The target was an HTH arsR-type domain-containing protein from Candidatus Shapirobacteria, possibly just one domain of it: MIENIIVSKVRIKLLDVFFSNPGELYHVRGLVRKIEEEINAVRRELANLEKAGIVKKEPRGNRLYYWLNLSYLYYPELLVLFAKYSRLGGQIVKNRNRIGRIVYCVFSGKFVKRLARKEDEVDVFVVGDVVMAELAGLIKAEEERRGREINYTTMTEEEFVFRKKRNDPFLESILRGSRVMILGNEEELLR

The starting binder was a 65-residue minibinder: ETLFDLLRNQYGFSPEEIRRFLAYVFREFGPAAFEALYRELRDALPEQRFLLFRRIRRVLRAERQ

The site combined a stretch of target strand, Tyr152 to Met155, with nearby acidic residues, including Glu119, Asp120, Glu143 and Glu149. The binder's fourth helix lay against it, presenting Pro46, Phe50, Phe53 and several arginines. All structures and binding effects here were computed, not measured, and may be mistaken.

## Mutant 1: P46Y+L51P+R57L+R58L

In the starting binder, Pro46 rested on the target's Met155 and Glu159 and made a backbone hydrogen bond to its Thr153. Leu51 grazed the target's Glu119, while Arg57 formed salt bridges with its Glu143 and Glu149, and Arg58 with its Glu119 and Glu149.

Predicted affinity was lower, and the binder could not be placed reliably. A mid-helix proline and the removal of two positive charges were both plausible causes.

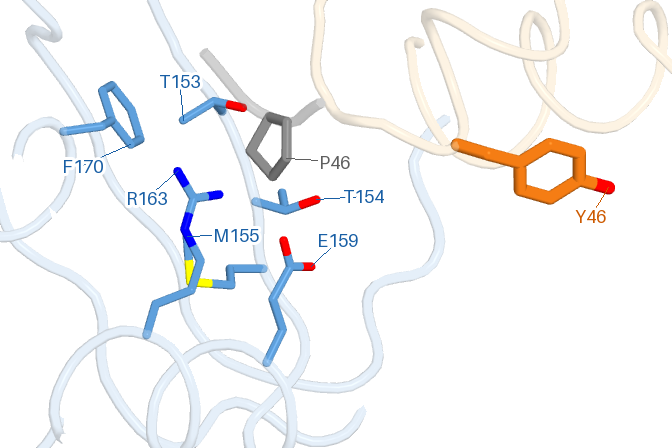
P46Y overlaid on the earlier pose near the target's Thr153, Met155 and Glu159, with the old side chain gray, the new one orange and target residues blue. These views use one predicted model apiece and draw its polar contacts as dashes; the text goes by what most predictions agree on, which may be fewer bonds.

## Mutant 2: L51V+R58Q

These mutations shortened the marginal Leu51 and neutralized Arg58, partner to the target's Glu119 and Glu149. The result was a predicted loss, with an uncertain pose. Glutamine cannot form salt bridges and valine suits helices less well than leucine, so either might have contributed.

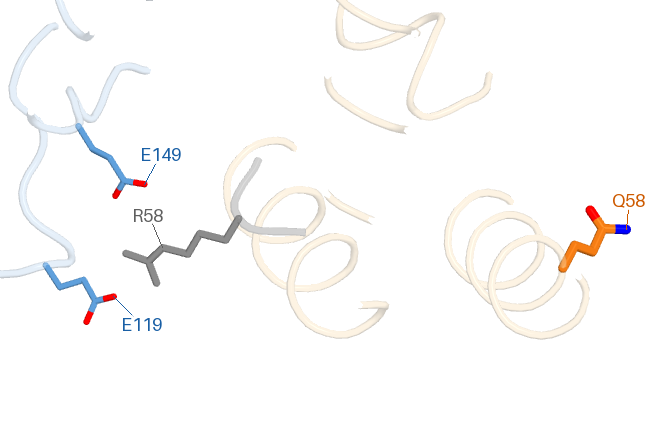
R58Q overlaid on the earlier pose, with the target's Glu119 and Glu149.

## Mutant 3: N9S

Asn9, in the binder's first helix, only brushed the target's Met132. Serine gave lower predicted affinity and no dependable pose, which so slight a contact did not explain.

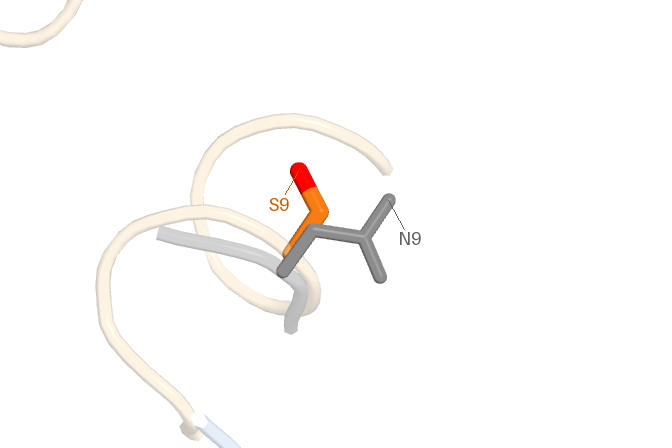
N9S, with no target residue near enough to draw.

## Mutant 4: P46L

Leucine replaced the proline lying against the target's Thr153, Met155 and Glu159. This was a predicted loss, and the binder's placement was unresolved. Proline is compact and suits the start of a helix, advantages that leucine probably could not match.

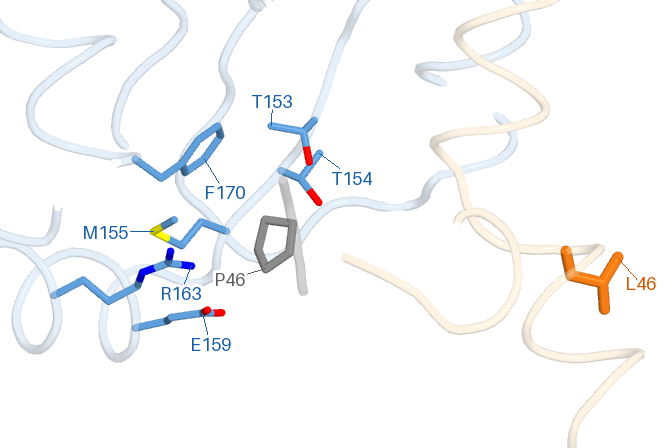
P46L overlaid on the earlier pose, near the target's Thr153, Met155 and Glu159.

## Mutant 5: R8Y+R54K

The binder's Arg8 skimmed the target's Met132 and Ala133. Arg54 bridged to the target's Glu119 and Glu149 and hydrogen-bonded to its Asn151 and Glu119 backbone, though it sat near the like-charged Arg117.

Predicted affinity fell, leaving no trustworthy pose. Lysine keeps the charge but may not have reached as many partners as arginine's branched tip; the tyrosine's share was unknown.

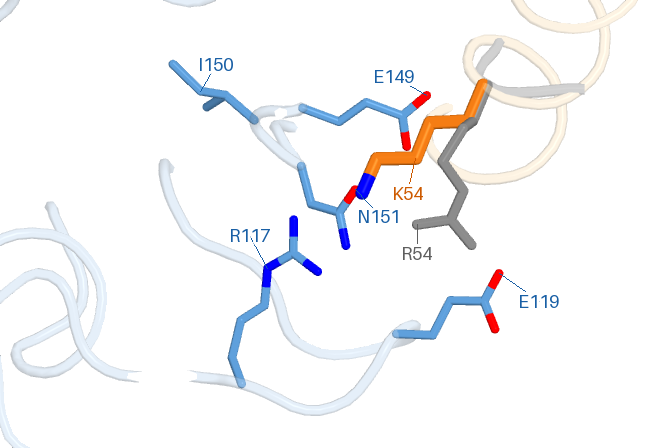
R54K overlaid on the earlier pose, among the target's Arg117, Glu119, Glu149 and Asn151.

## Mutant 6: P46D

Aspartate took the place of Pro46, beside the target's Met155 and Glu159. Predicted affinity was again lower, with the pose in doubt. Besides sacrificing the ring, the mutation may have introduced repulsion from Glu159.

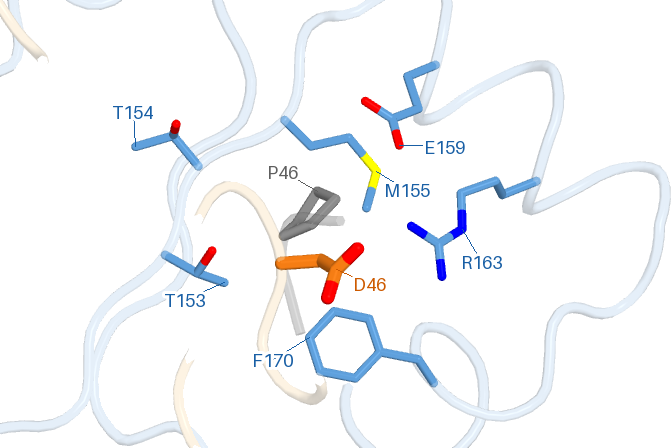
P46D overlaid on the earlier pose, near the target's Met155 and Glu159.

## Mutant 7: G12A

Gly12 sat in a binder loop, just within reach of the target's Met132, Ala133 and Ala136. Adding a methyl group brought a predicted loss and an unsettled pose. The contacts offered little explanation, though the loop may have needed glycine's backbone freedom.

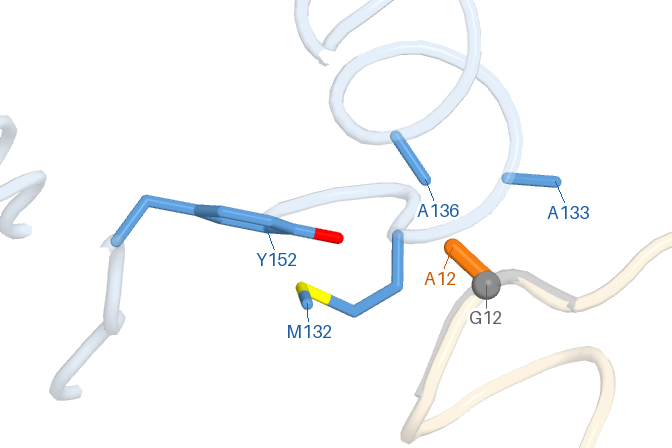
G12A beside the target's Met132, Ala133 and Ala136.

## Mutant 8: F53R

The binder's Phe53 leaned on the target's Tyr152. With arginine there, predicted affinity was much higher, and this became the best design so far.

Arg53 still lay against Tyr152, but also hydrogen-bonded to both its side chain and its backbone. The long side chain probably preserved the packing while its tip supplied polar bonds that phenylalanine cannot make.

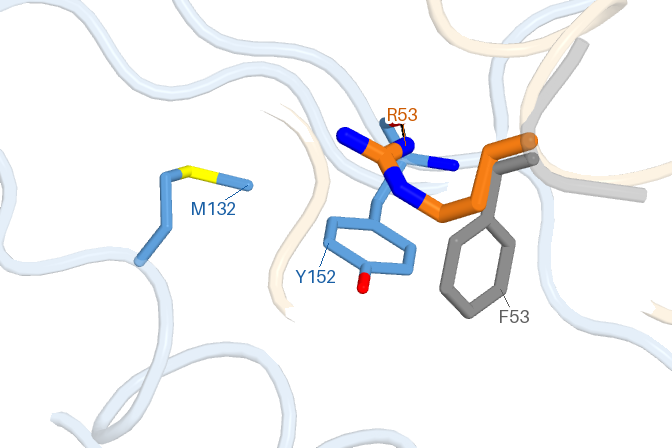
F53R with the target's Tyr152 and Met132.

## Mutant 9: F50L+R53T

Phe50 covered the target's Asp120, Val122, Asn151 and Thr153, and Arg53 held its Tyr152. Replacing both produced a predicted loss against the F53R design.

Leu50 contacted the target's Val122 and Asn151 through Thr153, and the binder's Arg49 gained a hydrogen bond to the backbone of the target's Thr154. Thr53 still touched Tyr152 but made no hydrogen bonds to it, the likeliest cost, although leucine's effect was not isolated.

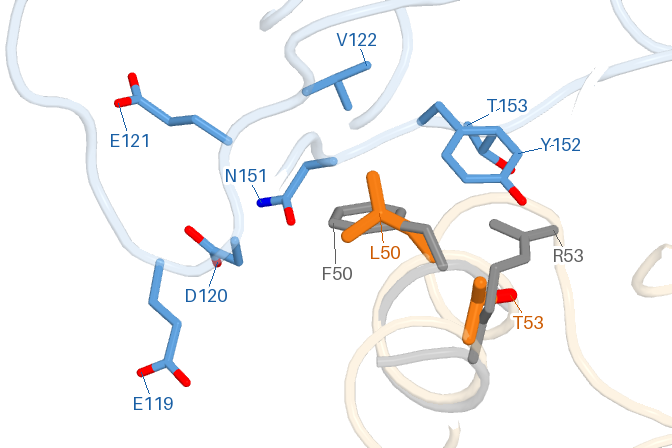
F50L+R53T near the target's Val122, Asn151, Tyr152 and Thr153.

## Mutant 10: Y11F+F50I

The binder's Tyr11 lightly touched the target's Met132 and Tyr152, while Phe50 lay over its Asp120, Val122, Asn151 and Thr153. The pair gave a predicted gain and was carried forward with F53R.

Phe11 stayed peripheral, and Ile50 traded the Asp120 contact for one with Tyr152. The binder's Arg54 gained a salt bridge to the target's Glu149 but lost its bond to the Glu119 backbone, and Arg58 let go of Glu149. Isoleucine may have fitted the strand better, but the two mutations were not separated.

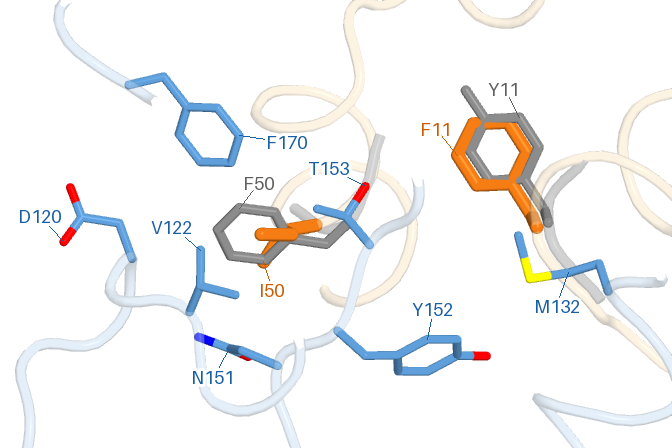
Y11F+F50I with the target's Val122, Met132, Asn151, Tyr152 and Thr153.

## Mutant 11: L45M+E47L+R53K+R54Q

Leu45 grazed the target's Arg163, while Glu47 formed a salt bridge with it and rested on the target's Phe170, near its like-charged Asp168. Arg53 bonded to the target's Tyr152, and Arg54 to its Glu119, Glu149 and Asn151.

The predicted loss was large, and no reliable pose emerged. Stripping the charges from positions 47 and 54 while altering the Tyr152 partner probably disturbed too many polar contacts at once.

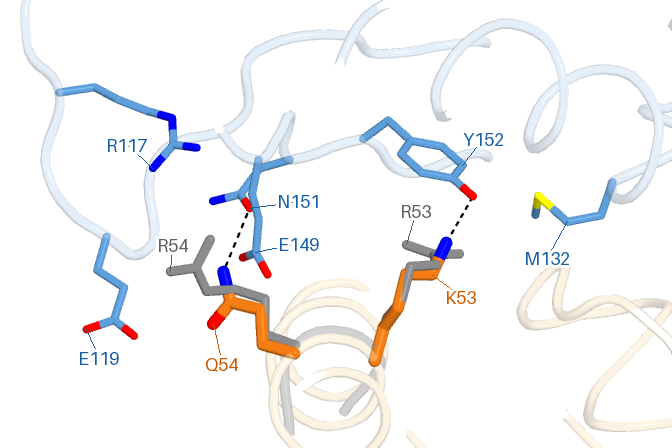
R53K+R54Q near the target's Glu119, Glu149, Asn151 and Tyr152.

## Mutant 12: T2D+R8M+Q10R+L51R

Thr2 had no consistent target contact, Arg8 and Gln10 brushed the target's Met132, and Leu51 now lay against its Asp120. Predicted affinity was higher, and all four mutations joined the best design so far.

Arg51 kept the contact with Asp120 and added a salt bridge. The binder's Arg54 also bridged to Asp120 and regained the Glu119 backbone, giving up its bonds to the target's Glu149 and Asn151 and moving clear of its Arg117. The other three positions stayed marginal, so better charge matching at this acidic loop was the likely, though unisolated, reason.

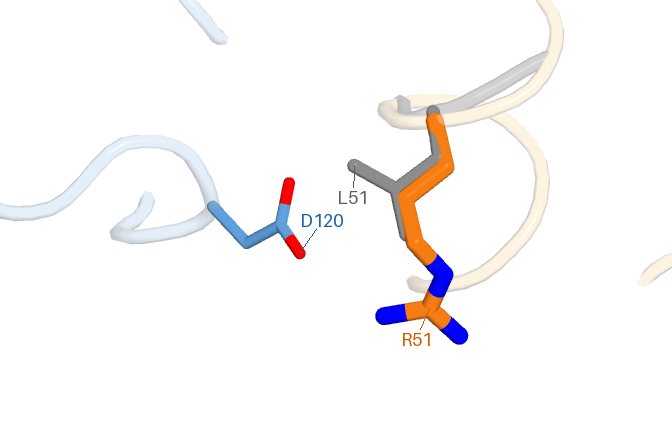
L51R beside the target's Asp120.

## Mutant 13: R10Q+I50E

Arg10 only skimmed the target's Met132, whereas Ile50 sat on its Val122, Asn151, Tyr152 and Thr153. Predicted affinity dropped sharply.

Glu50 retained only Asn151, and the binder's Pro46 lost its hold on Thr153. Since position 10 remained peripheral, the likelier cause was a carboxylate on a partly nonpolar patch with acidic neighbors.

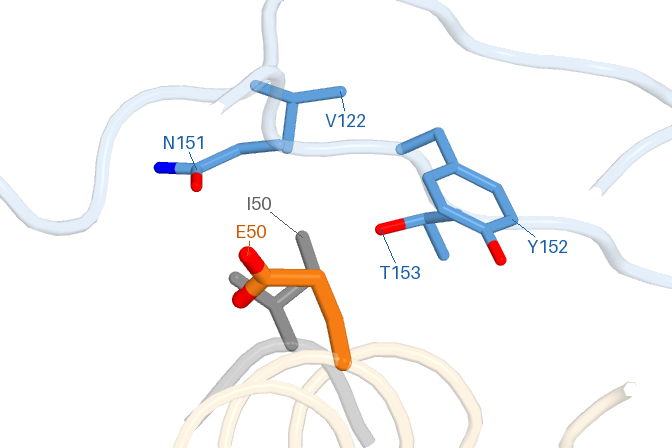
I50E with the target's Val122, Asn151, Tyr152 and Thr153.

## Mutant 14: P46V

In the best design so far, Pro46 nestled against the target's Thr153, Met155 and Glu159. Valine brought a predicted loss. It kept the backbone hydrogen bond to Thr153 but exchanged the packing on all three for the target's Phe170. Together with the leucine and aspartate mutants, this suggested that proline's particular shape mattered.

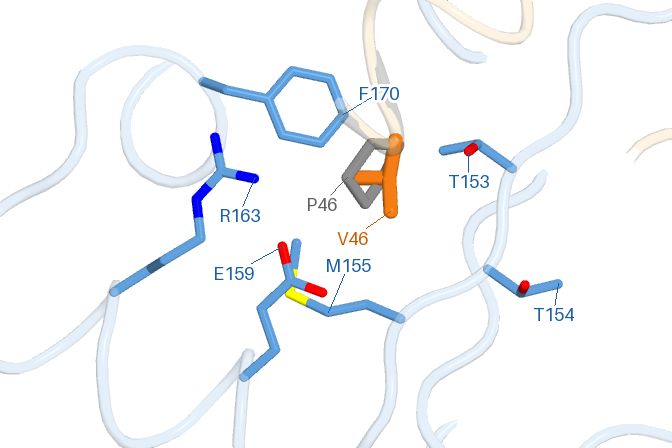
P46V among the target's Thr153, Met155, Glu159 and Phe170.

## Mutant 15: R10E+R54A

Arg10 lay at the fringe, by the target's Met132, and Arg54 bridged its Glu119 and Asp120. The double mutant had lower predicted affinity.

Ala54 made no lasting contact, and the binder's Arg51 no longer rested against Asp120. Losing the salt bridges probably mattered most, though the charge reversal at position 10 could have contributed.

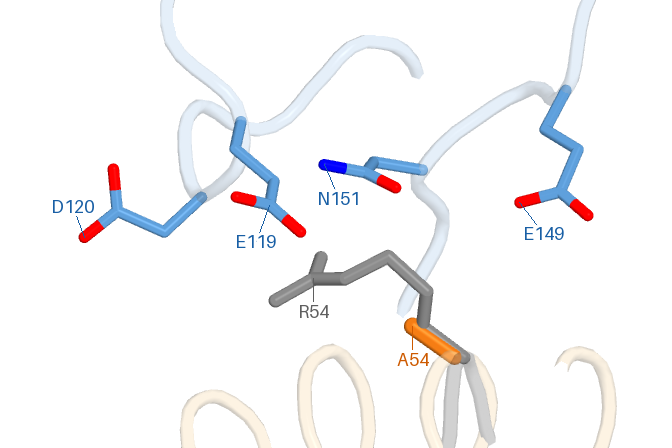
R54A near the target's Glu119 and Asp120.

## Mutant 16: R57L

By now Arg57 paired only with the target's Glu143. Swapping it for leucine was a predicted loss. Leu57 found no steady partner and the binder's Ile50 slipped off the target's Val122, while Arg54 picked up the target's Glu149 and Asn151. Those new contacts apparently did not make up for the missing salt bridge and packing.

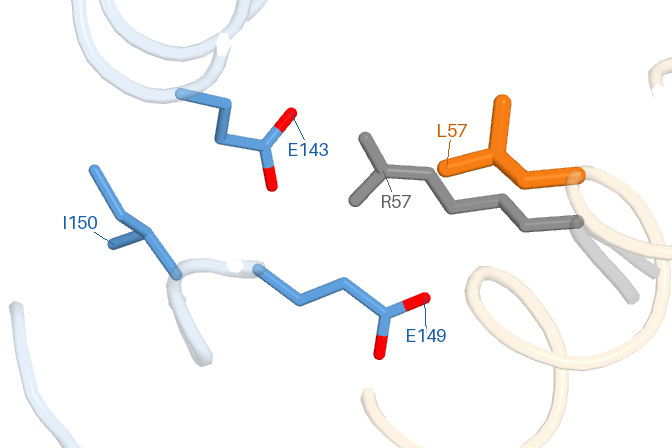
R57L near the target's Glu143 and Glu149.

## Mutant 17: L45F

Leu45, in the loop before the binder's fourth helix, just reached the target's Arg163. Predicted affinity was essentially unchanged with phenylalanine, and the mutation was not kept. The ring made the same glancing contact, consistent with a position at the rim of the site.

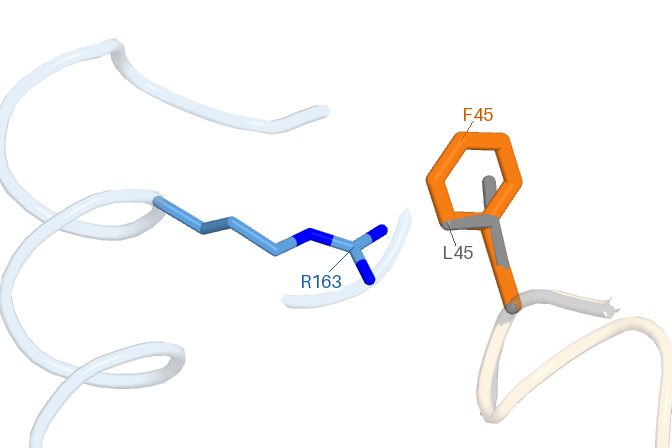
L45F beside the target's Arg163.

## What the target wants

The best design overall was mutant 12, carrying T2D+R8M+Q10R+Y11F+F50I+L51R+F53R. Its modelled interface was confident, and its predicted affinity was much higher than the starting binder's.

Its sequence was: EDLFDLLMNRFGFSPEEIRRFLAYVFREFGPAAFEALYRELRDALPEQRIRLRRRIRRVLRAERQ

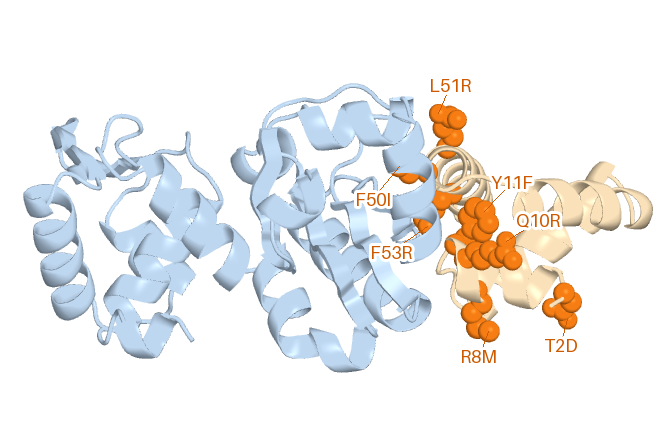
The final complex, with the target pale blue, the binder pale orange and side chains that differ from the start shown as orange spheres.

The predictions favored a helix anchored on the target's strand by three binder positions: proline at 46 against Thr153, Met155 and Glu159; a nonpolar residue such as isoleucine at 50 over Val122 and Asn151 through Thr153; and arginine at 53, both lying against and hydrogen-bonding to Tyr152. That arginine was the only gain traced to a single mutation.

Around this core, they favored arginines at 51 and 54 for the target's Glu119 and Asp120 loop, and at 57 for its Glu143. The binder's Arg61, Glu17 and Glu47 also paired with the target's Glu149, Lys140 and Arg163, respectively, but were never tested alone.

The predictions argued against replacing Pro46, putting an acid at 50, or shortening or neutralizing the arginines at 53, 54 and 57. Light contact was no guarantee of tolerance either: position 45 accepted phenylalanine, but N9S and G12A each lowered the starting binder's predicted affinity.